# Varying a two-helix minibinder against an HTH asnC-type domain-containing protein

The target was an HTH asnC-type domain-containing protein from Actinomycetota.

Target sequence, possibly one domain of the protein: MSDRRLDPVDERILRLLVRNARATWREVGAVVGLSANAVVQRVRRLEQAGVVRGWTVVLDPALDGASATALVSLKVTTDADAAALEAAIAALPCVTEVLDLSGTVDYQVRVRFRDQRDLYDATNALRVLPGVVGIETRTVLREVLRR

Starting design: SERKEALKEYYRFKIREYKKRVAEAIKALLEAQRNKGGSKESVARIIEAVLKINKRAIGEEQEKIKALN

Predicted structure:
Amino acid sequence: MSDRRLDPVDERILRLLVRNARATWREVGAVVGLSANAVVQRVRRLEQAGVVRGWTVVLDPALDGASATALVSLKVTTDADAAALEAAIAALPCVTEVLDLSGTVDYQVRVRFRDQRDLYDATNALRVLPGVVGIETRTVLREVLRR
Amino acid sequence: SERKEALKEYYRFKIREYKKRVAEAIKALLEAQRNKGGSKESVARIIEAVLKINKRAIGEEQEKIKALN
């Protein structure tokens, strides 16, 4: 097992990108004392190593229609194939987050839905997954805080 | 316009992601059935449900692309 950590320059690059992923490589380089090209090479290495797992945009929700959120708690049997189960959950287009939990509930799944039919279809698809023995669905009434 | 083309590419990306996720899920479900047993009919029903939900989602993205033409 490697004891190596991210070097301090990599950490600084990552902190800048977390705050503003649209910073140019030149801008990042100016802050961390590297050329733009050196920054690119470090970021590429971090992507290949799985430290940077992806890039995304935050779009106007109106492009996908109005949507609501539900939190679906799942209990699974102890002999369930976790990799297969997690892959099946992730394949549902409405799923935006899957958490493996301690305690009495095994997974919490965040589901985006447009209407009652979407929610019903999503919860039924989750209910029938292999190893699922319990399900509880709660709709999110409002988001009080998001950091 | 460039905005319309960017939106079409976003919707095409979503379609590709849905298809990729479906393929991964079907593979995992078939492997789990083979390794741990269980009803072939139950697994087929789950696969059908995953396919149906994703087919509807893909169709909706395709309609959004069509509306931009």
């Amino acid at each position: 097992m490697s004891d190596r950590r991210l070097d301090p320059v990599d950490e600084r690059i990552l902190r800048l990108l977390v705050r503003n992923a649209r910073a140019t490589w030149r801008e990042v380089g100016a802050v961390v004392g590297l050329s733009a090209n050196a920054v690119v090479q470090r970021v590429r290495r971090l992507e290949q190593a799985g430290v940077v797992r992806g890039w995304t945009v935050v779009l106007d929700p109106a492009l996908d229609g109005a949507s609501a959120t539900a939190l679906v708690s799942l209990k699974v049997t102890t002999d369930a194939d976790a990799a297969a189960l997690e892959a099946a959950i992730a394949a549902l287009p409405c799923v935006t987050e899957v958490l493996d939990l301690s305690g009495t509930v095994d997974y919490q799944v965040r589901v985006r839905f447009r209407d009652q039919r979407d929610l019903y279809d999503a919860t039924n698809a989750l209910r029938v997954l292999p190893g699922v023995v319990g399900i509880e669905t709660r709709t999110v009434l409002r988001e009080v805080l998001r950091r | 316009s460039e905005r319309k083309e960017a939106l079409k590419e976003y919707y095409r990306f979503k379609i590709r992601e849905y298809k990729k996720r479906v393929a991964e899920a079907i593979k995992a479900l078939l492997e789990a059935q083979r390794n741990k047993g269980g009803s072939k009919e139950s697994v087929a029903r789950i696969i059908e449900a995953v396919l149906k939900i994703n087919k509807r989602a893909i169709g909706e993205e395709q309609e959004k692309i069509k509306a931009l033409n």

The starting design was a minibinder of 69 residues, with two helices joined by a loop. How it sat on the target was uncertain, because the modelling gave it no reliable position. Every structure here was predicted, and every verdict on binding was computed from those structures rather than measured. Each round made a substitution in the best design so far, and only improvements were carried forward. Substitutions always refer to the binder, and target residues are identified as such.

Round 1. In the R56Q variant, predicted recognition of the target was about equal to that of the starting design. A positive arginine on helix 2 became a shorter, neutral glutamine. Neither version was placed reliably, so the role of the charge could not be read from contacts, and R56 stayed.

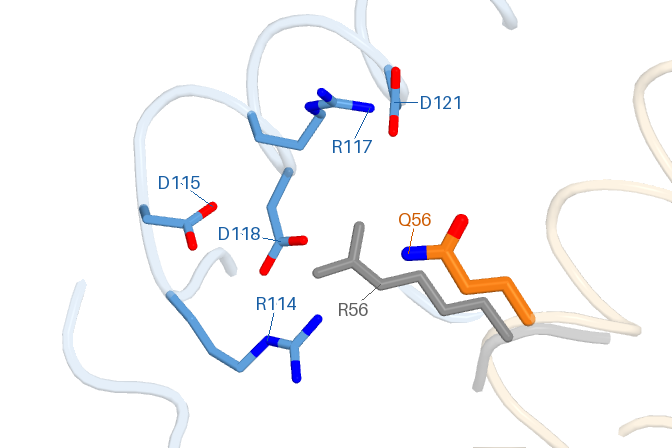
R56Q, with the old side chain in gray, the new one in orange, and target residues R114, D115, R117, D118 and D121 in blue. Dashes in these pictures mark polar contacts in a single prediction; the text goes by what most predictions agree on, which may be fewer bonds.

Round 2. Judged against the starting design, the L29K variant's modelled hold on the target was looser. A hydrophobic leucine on helix 1 gave way to a charged lysine. Lysine is costly to bury, which may have mattered, but both placements were too uncertain to confirm this.

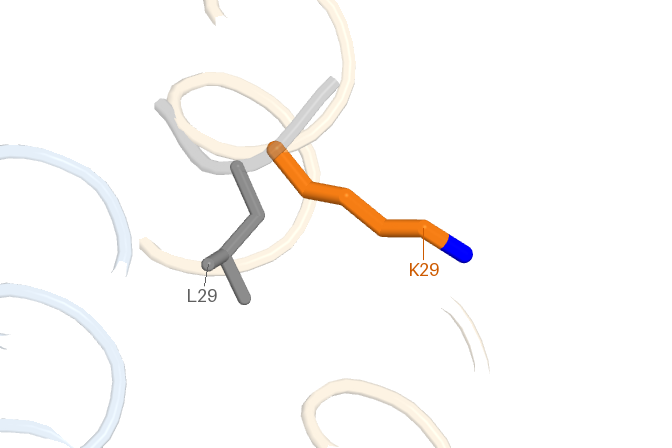
L29K, with the old binder laid onto the new pose and no target residue near enough to be drawn.

Round 3. Versus the starting design, A25V was predicted to bind worse. Valine added a branched side chain to helix 1, taking more room than alanine and suiting a helix less well. Either property could have contributed, though there was no dependable model of the interface to consult.

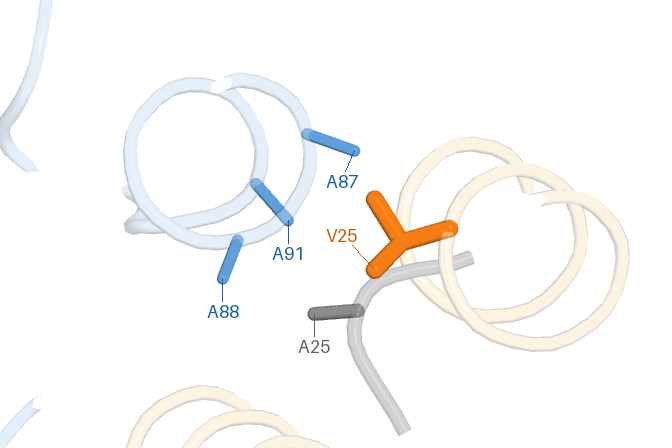
A25V with target residues A87, A88 and A91.

Round 4. For A32I, the computed call was that binding stayed roughly flat. Isoleucine offered more hydrophobic surface late in helix 1, yet the binder still lacked a well-defined seat on the target. A32 was retained.

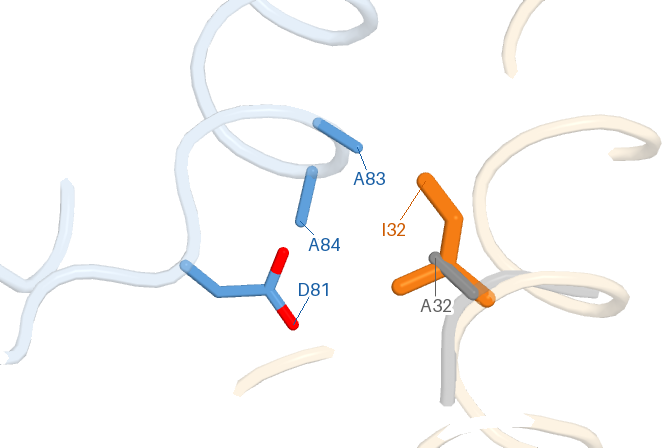
A32I with target residues D81, A83 and A84, the old binder laid onto the new pose.

Round 5. In the R21T variant, predicted recognition was much the same as in the starting design. A long, charged side chain on helix 1 became a short, polar one. The binder's position remained unresolved, and the starting design was still the best design so far.

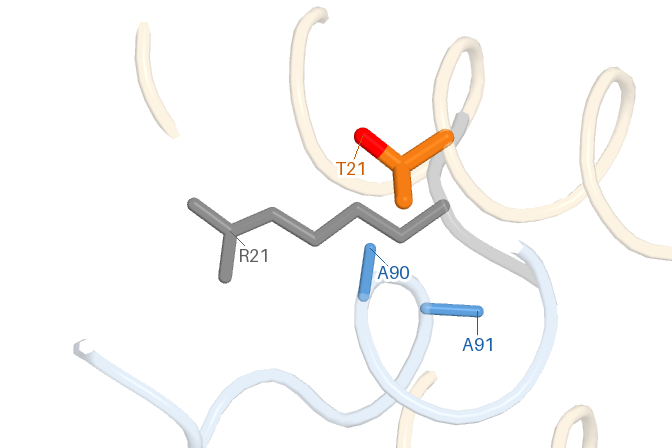
R21T with target residues A90 and A91.

Round 6. Judged against the starting design, the G38Y variant's predicted hold was firmer, and the binder now took up a well-defined position. The new tyrosine in the loop made a hydrogen bond to the backbone of target D81 and rested against target P130. Glycine has no side chain, whereas tyrosine offers both a ring that suits proline and a polar tip, so it plausibly anchored this end of the binder. G38Y was carried forward.

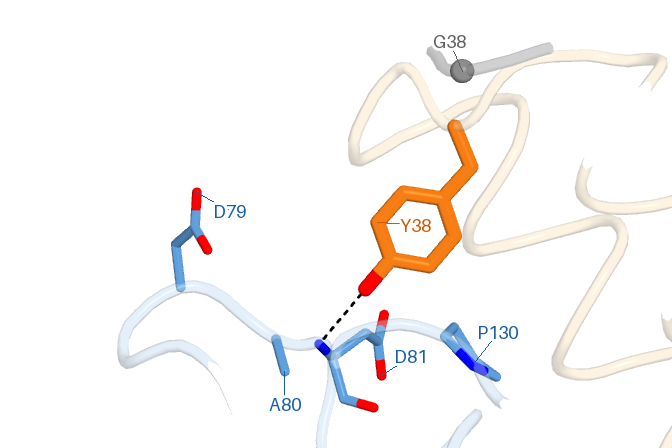
G38Y with target residues D79, A80, D81 and P130.

Round 7. Versus the best design so far, A25I was predicted to bind far worse. A25 had nestled against A87 in a target helix, and with isoleucine the binder could no longer be placed reliably. Facing alanines let helices approach closely, so the larger side chain probably did not fit.

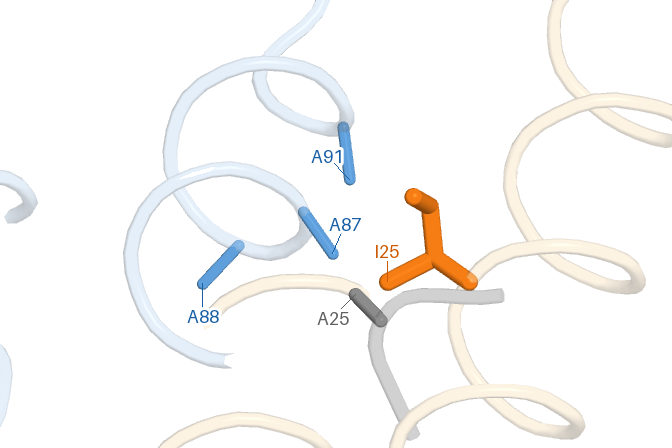
A25I with target residues A87, A88 and A91.

Round 8. The call for L29F was that predicted binding stayed about level. Leucine had leaned on target P130, and phenylalanine kept that contact while also reaching target A84 and A88. Elsewhere, binder L7 left target L63, and binder R56 lost both a salt bridge to target D118 and an unfavorable approach to target R114. Gains and losses may have cancelled, and L29 stayed.

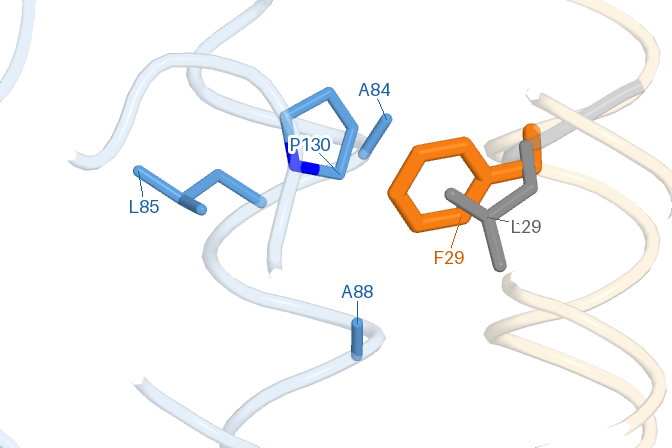
L29F with target residues A84, L85, A88 and P130.

Round 9. In the E61K variant, predicted recognition improved over the best design so far. The glutamate on helix 2 had lain close to target D64, bringing negative charges together. Lysine made no lasting target contact in this model, and the salt bridges from binder K14 and K64 to target D64 disappeared. Relief of repulsion was therefore the likelier source of the gain. The best design so far became G38Y+E61K.

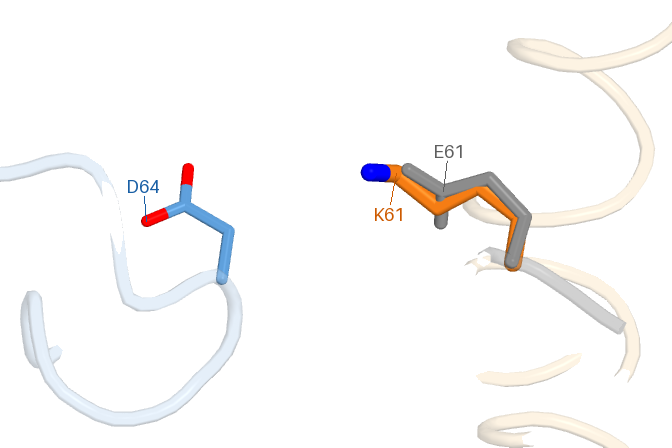
E61K with target residue D64.

Round 10. Judged against the best design so far, the V50L variant's modelled hold was firmer. Valine on helix 2 had only grazed target A88, A91 and L92, whereas leucine settled against A88 and L92. Binder L7 also gained a contact with target L59. Leucine reaches one carbon farther than valine and seemed to fill a gap over this nonpolar patch. V50L joined the retained substitutions.

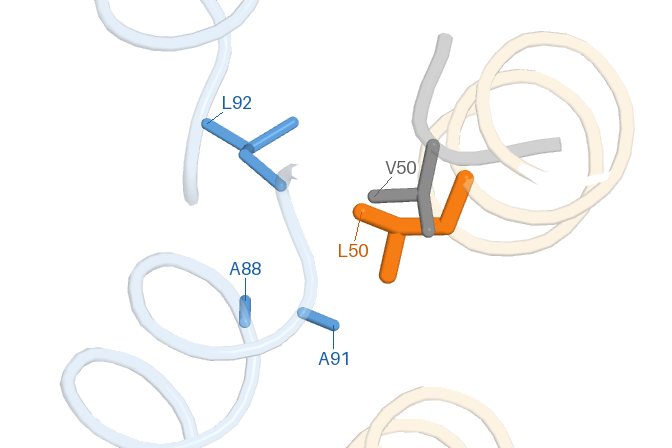
V50L with target residues A88, A91 and L92.

Round 11. Versus the best design so far, now G38Y+V50L+E61K, A25V was predicted to bind far worse. The alanine's contact with target A87 was lost along with any reliable placement of the binder. As in round 3, valine was disfavored, and improvements elsewhere had apparently not made room for its extra methyl groups.

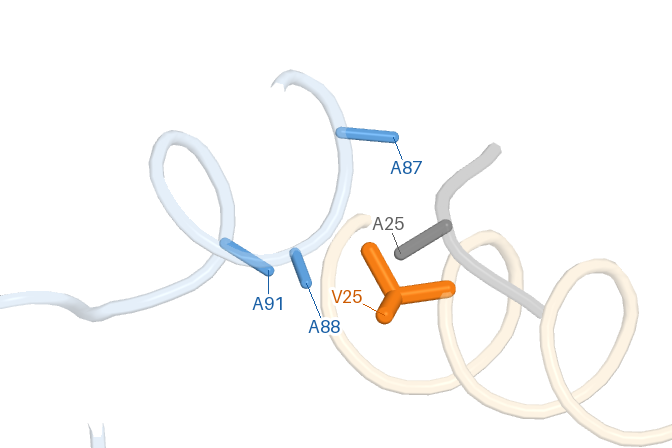
A25V with target residues A87, A88 and A91.

Round 12. For Y10W, computed binding came out essentially flat. Tyrosine and tryptophan at this helix 1 position both lay against target L59. Either aromatic ring seemed sufficient to cover the leucine, with no evident reward for the larger one, so Y10 was kept.

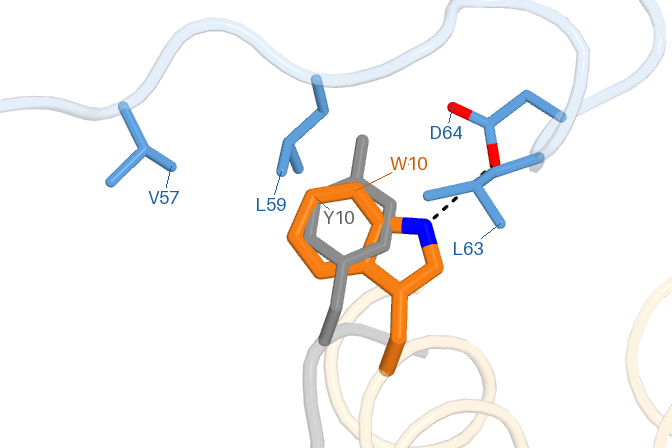
Y10W with target residues V57, L59, L63 and D64.

Round 13. In the I46A variant, predicted recognition was better than in the best design so far. Alanine on helix 2 touched the same target loop residues as isoleucine, L129 and P130, while binder A49 newly met target A125 and binder L7 lost target L59. The smaller side chain may have let helix 2 lie closer to the target, bringing its next turn into contact. I46A was carried forward.

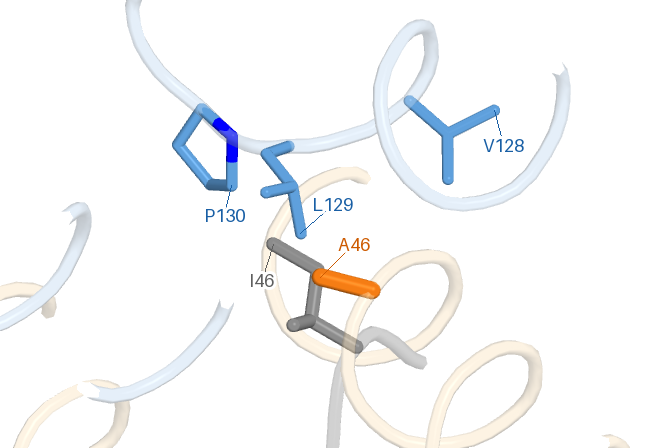
I46A with target residues V128, L129 and P130.

Round 14. Judged against the best design so far, the A46N variant's predicted hold was far looser. Asparagine still touched target L129 and P130, and even added a hydrogen bond to the backbone of target V128. However, binder A49 parted from target A125, and binder Y10 lost its hydrogen bond to target D64. The new bond probably could not repay the cost of fitting a larger, polar group into a snug nonpolar site. A46 stayed.

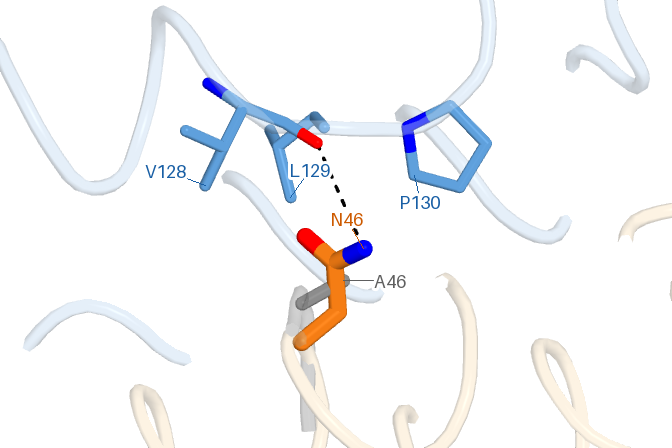
A46N with target residues V128, L129 and P130.

Round 15. Versus the best design so far, Y11R was expected to bind about equally well. The tyrosine on helix 1 had made a hydrogen bond to the backbone of target L63, whereas arginine only brushed target L63 and D64. The bond from binder Y10 to target D64 also went. These bonds may have contributed little, or the added positive charge near an aspartate may have offset their loss. Y11 was retained.

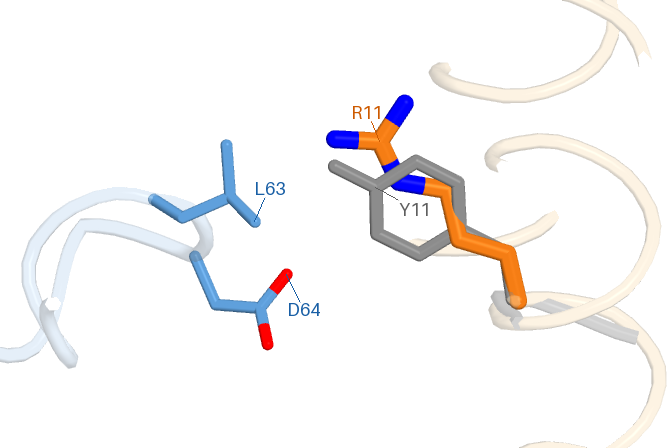
Y11R with target residues L63 and D64.

Round 16. The computed call for R21F was that binding hardly moved. Arginine and phenylalanine both rested on target A91. An alanine side chain offers only a methyl group, which arginine's hydrocarbon stem presumably covered as well as a ring did. R21 stayed.

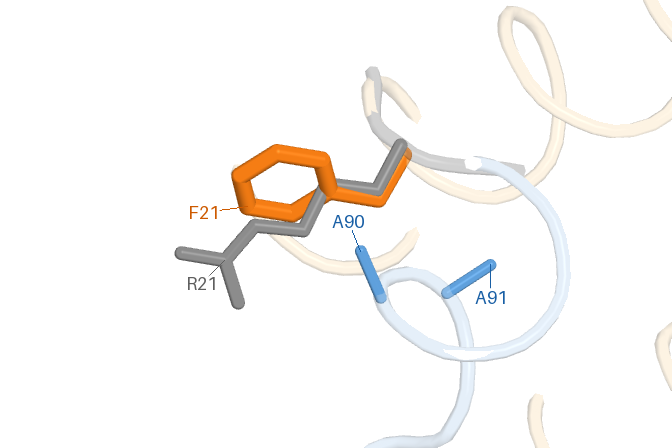
R21F with target residues A90 and A91.

Round 17. In the A25L variant, predicted recognition was far poorer than in the best design so far. Alanine had fitted against target A87 and A88, while leucine met target A88 and A91. Binder L29 came away from target P130, and a new salt bridge between binder K52 and target D121 did not rescue the design. Leucine suits helices well, so bulk was the likeliest fault it shared with valine and isoleucine here.

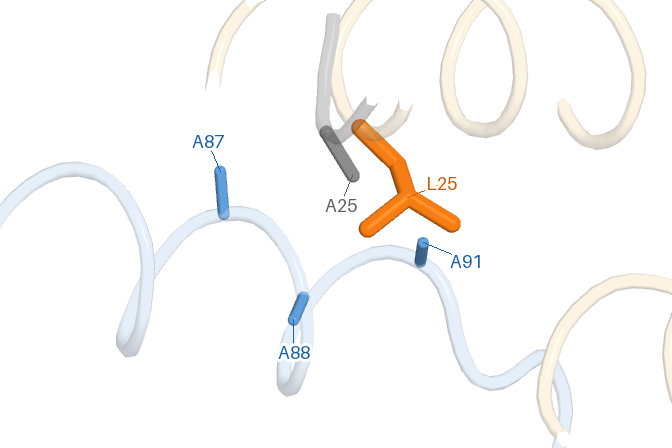
A25L with target residues A87, A88 and A91.

Round 18. Judged against the best design so far, the L7M variant's modelled hold was neither clearly firmer nor looser. Leucine, early in helix 1, had only skimmed target L63, and methionine found no consistent partner. Binder Y10 also lost its hydrogen bond to target D64. This edge of the interface seemed to bear little load, and L7 stayed.

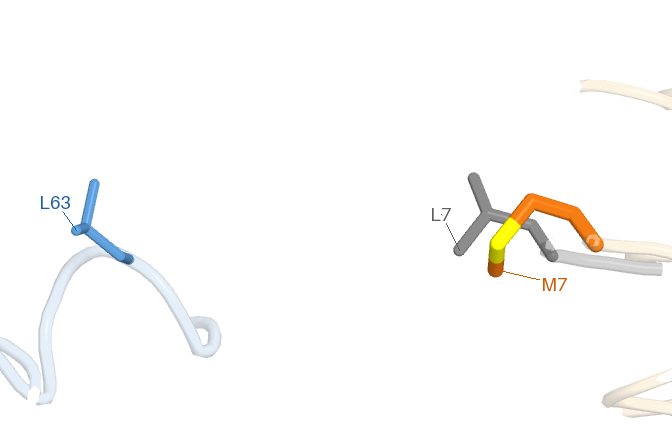
L7M with target residue L63.

Round 19. Versus the best design so far, K64N was predicted to bind about as well. The lysine near the end of helix 2 had made a hydrogen bond to the backbone of target L63 and lain against target D64. The shorter asparagine kept neither contact. The contacts did not explain why this cost so little, and K64 was retained.

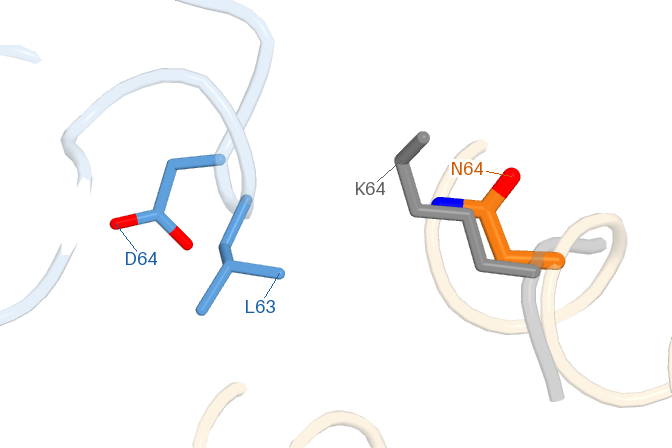
K64N with target residues L63 and D64.

The best design overall was G38Y+I46A+V50L+E61K. It was predicted to bind far better than the starting design, and its interface was modelled with confidence.

Final sequence: SERKEALKEYYRFKIREYKKRVAEAIKALLEAQRNKGYSKESVARAIEALLKINKRAIGEKQEKIKALN

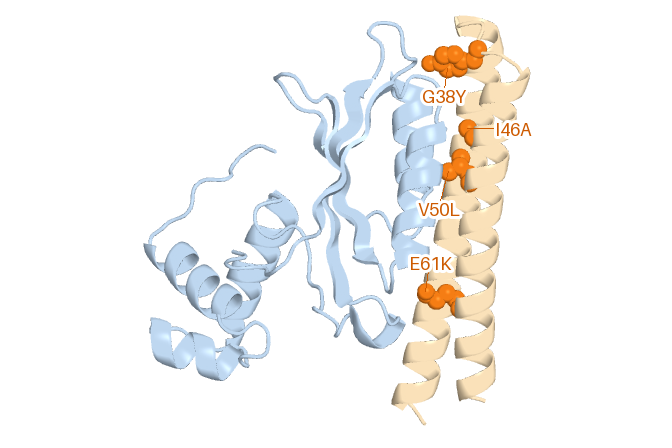
The whole final complex, with the target in pale blue, the binder in pale orange, and the side chains that differ from the start as orange spheres.

Taken together, the predictions favored two helices lying close against a largely nonpolar target surface, formed by A84, A87, A88, A91, L92 and P93 together with A125, L129 and P130. In the binder's loop, they favored tyrosine at position 38, spanning target D81 and P130. Along the helices, they favored side chains matched to the space available: alanine at 25 against target A87 and A88, alanine at 46 against target L129 and P130, and the longer leucine at 50 to reach target A88 and L92. Position 29 suited a hydrophobic residue, either leucine or phenylalanine. Binder Y18, I53, N54 and A57 gathered around target P93, although no round tested them.

Among the charged positions, the predictions favored lysine over glutamate at 61, and in the final model that lysine formed a salt bridge with target D64. Binder E60 paired with target R114, while binder R56 paired with target D118 and D121 but also lay near the target's positive R114 and R117. Binder positions 7, 10, 11, 21 and 64 tolerated the substitutions tried without gaining from them. The features to avoid, according to the predictions, were added bulk at 25, a polar asparagine at 46, lysine at 29, and a negative charge at 61 facing target D64.